The starting design was a 94-residue minibinder against TsaE, a tRNA threonylcarbamoyladenosine biosynthesis protein from a Gammaproteobacteria bacterium. All structures and binding effects described here came from computation, not experiment.

Target sequence: MPWQNKQKDQHIENCPGDGINGSFDISELAQLDALAKQLASTIQHPAWVYLVGDLGTGKTTFAQRFIYHKGYHDRVTSPTYAIMNDYLTDSGTVIHCDLYRLCDPEELYEIGAIELAQEQAAISLIEWPSKGQGVLPKPDYTLTFLFTKRQRQLTIHCS

Starting binder: EPEEGLSEAERELKDEVLDAMIQDLLAIARQAREEGLSVEELVARMEASKARYYEEYGHLFSEEEKEQYRRFMRWLARQYEKRRRRRRAAARAR

The binder met the target with helices 1 and 3. Helix 1 ran from the target's loop residue R101 to its helical residues E107, E110 and I111. Helix 3 crossed the target's Y81–M84 stretch and reached its acidic E115 and E119. Each mutant was compared with the template, the best design up to that point.

## Mutant 1

Two swaps were combined: E to D at position 65 and R to K at position 83. Binder E65 had packed and hydrogen-bonded with target Y81, while binder R83 had engaged target Y109, E110 and E115.

Predicted binding was essentially unchanged, and the template stayed. D65 only grazed target Y81, and K83 kept just a hydrogen bond to the target's Y109 backbone, suggesting that the lost contacts were dispensable.

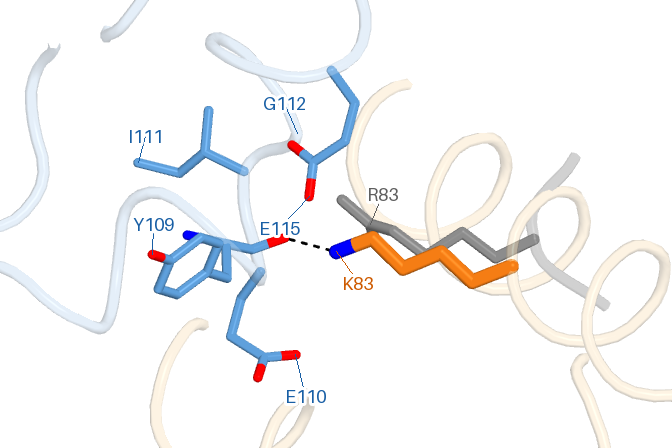
R to K at position 83 near target Y109, E110 and E115, with the old side chain gray, the new one orange and target residues blue. Throughout, dashed lines are the polar contacts of just the one model drawn; the text follows the consensus of the predictions, so the two can differ.

## Mutant 2

This mutant changed F to E at position 72 and R to I at position 83. Binder F72 had rested on target A82, I83 and I111, and binder R83 had formed a salt bridge with target E115.

The pair was predicted to impair binding severely and was dropped. No reliable placement emerged. A charge on a nonpolar patch and a lost salt bridge were both plausible causes.

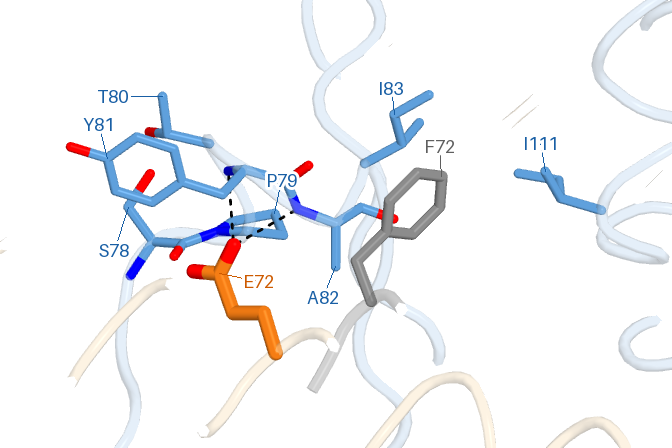
F to E at position 72, with target A82, I83 and I111.

## Mutant 3

The swap was R to K at position 30, where the arginine had lain against target E110.

It made no appreciable difference to predicted binding and was not kept. The lysine made the same contact, probably because it too is long and positive.

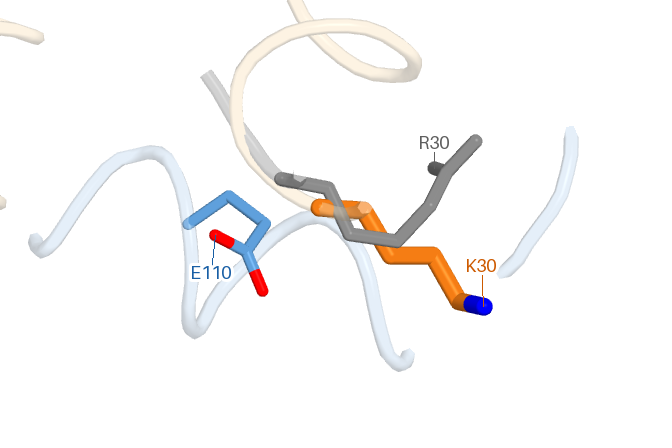
R to K at position 30, beside target E110.

## Mutant 4

In helix 1, L to E at position 26 replaced a leucine that had packed against target E107 and I111.

Binding was predicted to be greatly impaired, so the template stood. The mutant could not be placed with confidence. The glutamate was probably repelled by target E107 and E110, and a poor partner for target I111.

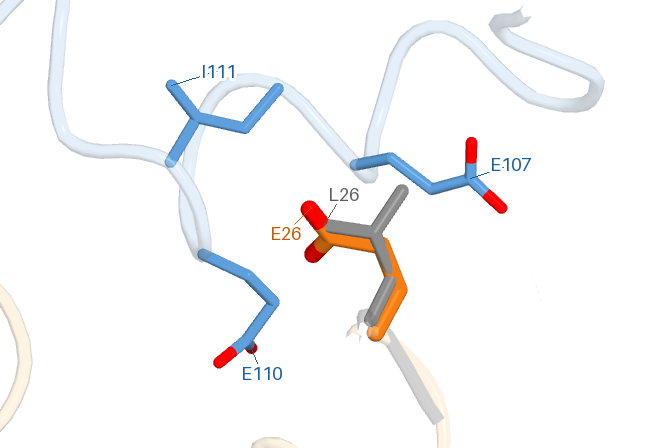
L to E at position 26, overlaid on the template's pose, with target E107, E110 and I111.

## Mutant 5

Next came L to R at position 18. The leucine had contacted target Y81 and R101.

This swap was predicted to impair binding sharply and was discarded. R18 still touched target Y81 but brought a positive charge close to target R101. Repulsion was the likely cause, and contacts made by binder D15, L26 and E65 also disappeared.

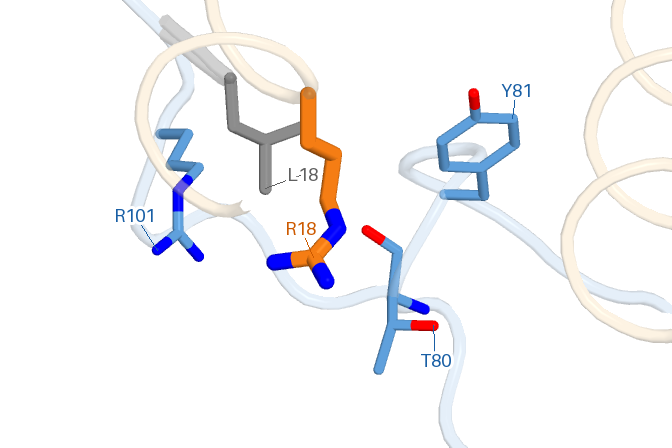
L to R at position 18, with target Y81 and R101.

## Mutant 6

The swap F to M at position 72 removed the ring that had covered target A82, I83 and I111.

Predicted binding held steady, and the template was retained. M72 lost target I111 but still packed on target A82 and I83. A flexible nonpolar side chain apparently served as well as the ring.

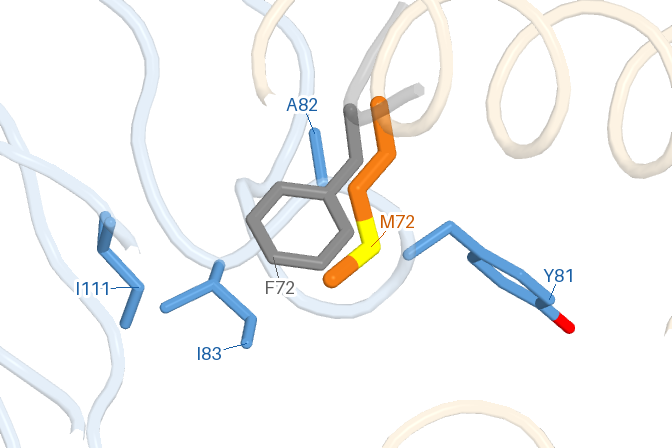
F to M at position 72, with target A82, I83 and I111.

## Mutant 7

In helix 3, Q to R at position 68 altered a residue that had leaned on target Y81.

The swap was predicted to impair binding and was set aside. R68 packed against target T77 and Y81 but approached target R75, where like charges probably outweighed the added contact. Binder R83 also lost its salt bridge to target E115.

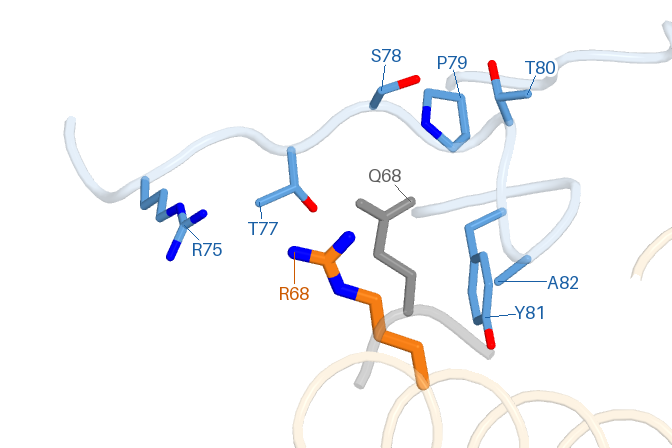
Q to R at position 68, with target R75, T77 and Y81.

## Mutant 8

This mutant carried D to S at position 19. The aspartate had formed a salt bridge with target R101.

The change was predicted to improve binding, and the mutant became the template. S19 hydrogen-bonded to target R101, while binder R30 lost its packing on target E110. Binder D15 already paired with target R101, so a second acid may have been unnecessary, though the contacts did not clearly explain the gain.

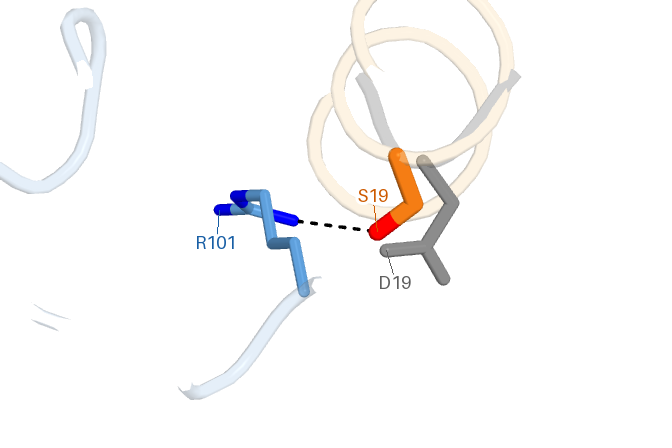
D to S at position 19, beside target R101.

## Mutant 9

The swaps were L to G at position 18 and A to Q at position 29. Binder L18 had packed against target Y81 and R101, whereas binder A29 had only brushed target E110.

Together they were predicted to improve binding, and both joined S19 in the template. G18 made almost no contact, while Q29 hydrogen-bonded to the backbone of target E110. Binder D15 gained packing and a hydrogen bond with target Y100, although binder L26, R33 and E65 lost contacts. Extra room at position 18, the longer reach at position 29, or both may have helped; their effects could not be separated.

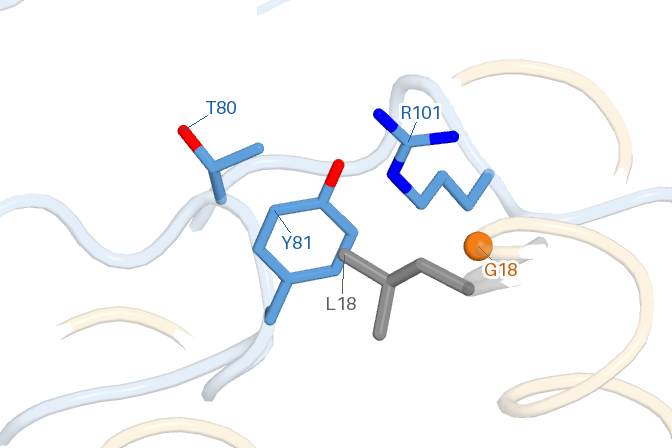
L to G at position 18, with target Y81 and R101.

## Mutant 10

Here Y to F at position 69 accompanied R to H at position 71. Binder Y69 had scarcely reached target Y81, and in this template binder R71 hydrogen-bonded to target N85.

The prediction showed no real change in binding, and neither swap was kept. F69 packed on target Y81, and H71 contacted target A82, M84 and N85. Packing lost by binder D15 and I22 may have offset these gains.

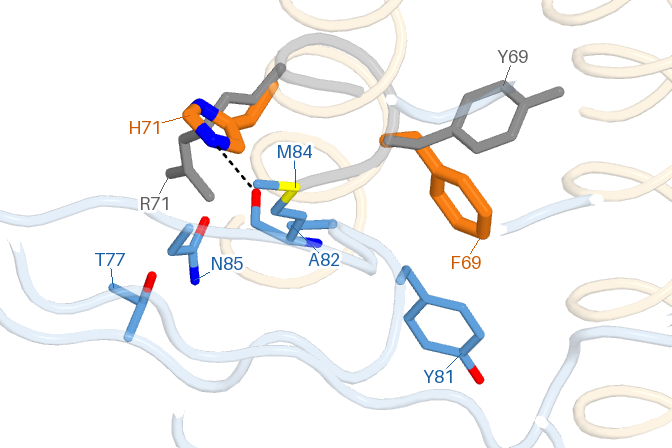
R to H at position 71 and Y to F at position 69, with target Y81, A82, M84 and N85.

## Mutant 11

The swap was L to F at position 26, where the leucine now packed only against target E107.

Predicted binding stayed level, leaving the template in place. The ring spread over target L102, E107, E110 and I111 without evident benefit. Given mutant 4, nonpolar character seemed to matter more than size.

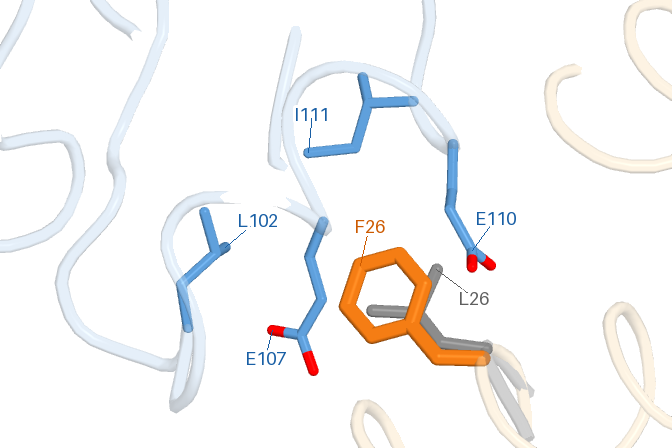
L to F at position 26, with target L102, E107, E110 and I111.

## Mutant 12

R to H at position 71 was tested alone, replacing the arginine bonded to target N85.

It was predicted to leave binding much the same and was not adopted. This time H71 hardly reached target A82, M84 or N85, implying that the hydrogen bond contributed little.

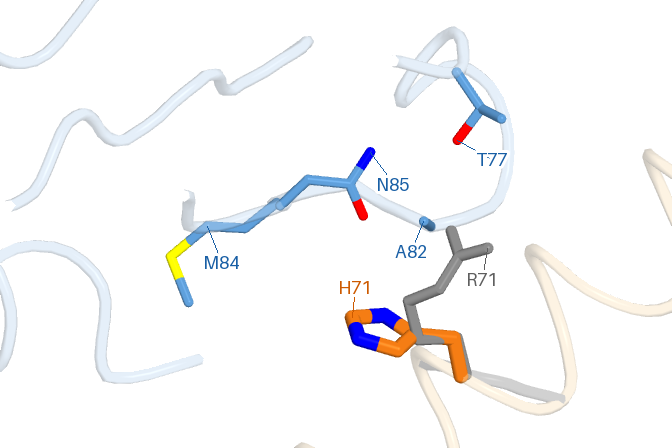
R to H at position 71, with target A82, M84 and N85.

## Mutant 13

The swap Q to V at position 79 changed a residue in marginal contact with target I111.

The predicted effect on binding was negligible, and the template remained. V79 only skimmed target E110 and I111, consistent with a peripheral role. Binder L76 gained packing on target I111, and binder R71 switched from target N85 to T77.

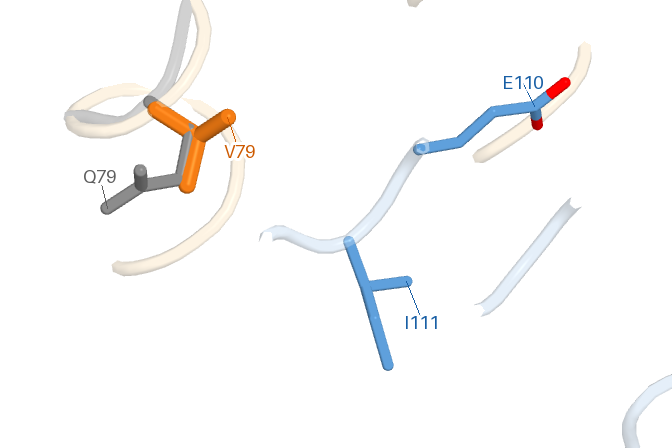
Q to V at position 79, with target E110 and I111.

## Mutant 14

This mutant paired F to H at position 72 with K to R at position 82. Binder F72 had sat on target A82, I83 and I111, and binder K82 had bridged target E115 and E119.

Binding was predicted to be heavily impaired, and both swaps were dropped. H72 lost target I111, R82 lost target E115, and binder D15 let go of target Y100. Since methionine had also lost target I111 without penalty, histidine's polarity was a likelier cause than that missing contact.

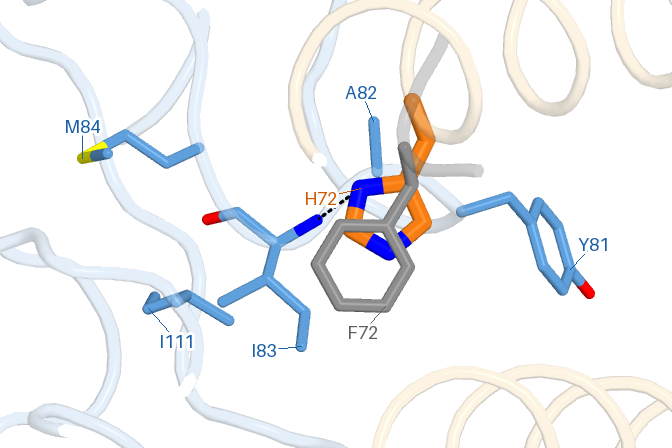
F to H at position 72, with target A82, I83 and I111.

## Mutant 15

K to R at position 82 was made alone, replacing the lysine paired with target E115 and E119.

Predicted binding barely moved, and the template was kept. R82 again bridged only target E119. This tolerance pointed to H72 as the main liability in mutant 14.

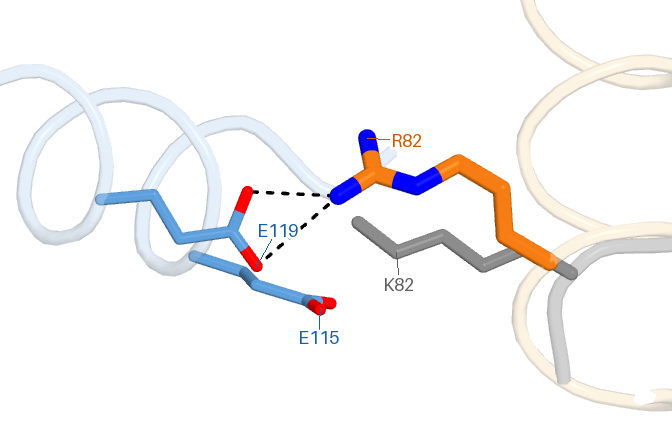
K to R at position 82, with target E115 and E119.

## The final design

The best design was mutant 9, carrying L to G at position 18, D to S at position 19 and A to Q at position 29. It had a confidently modelled interface and was predicted to bind far better than the start.

Final binder: EPEEGLSEAERELKDEVGSAMIQDLLAIQRQAREEGLSVEELVARMEASKARYYEEYGHLFSEEEKEQYRRFMRWLARQYEKRRRRRRAAARAR

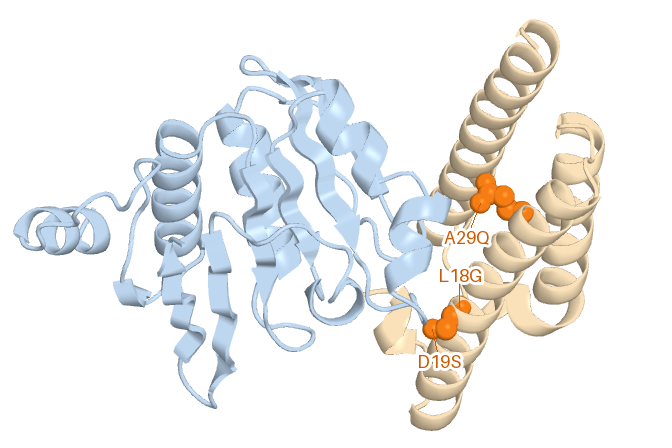
The final complex, with the target pale blue, the binder pale orange and side chains that differ from the start as orange spheres.

## What the target wanted

The predictions favored nonpolar side chains at two binder positions: F or M at 72, over target A82 and I83, and L or F at 26, beside target E107. Binder I22 and W75 extended this packing but were never varied.

Around target R101, they favored serine at binder position 19 alongside the unchanged D15. Glycine at 18 and glutamine at 29 were favored as a pair. Basic residues at binder positions 30, 82, 83 and 86 faced target E110, E115 and E119, and K and R appeared interchangeable where tried. Binder positions 65, 69, 71 and 79 tolerated the swaps tested.

The predictions argued against polar or charged residues at binder position 72, an acid at 26, and arginine at 18 or 68, next to the target's own arginines. Extra contacts alone did not reliably improve predicted binding.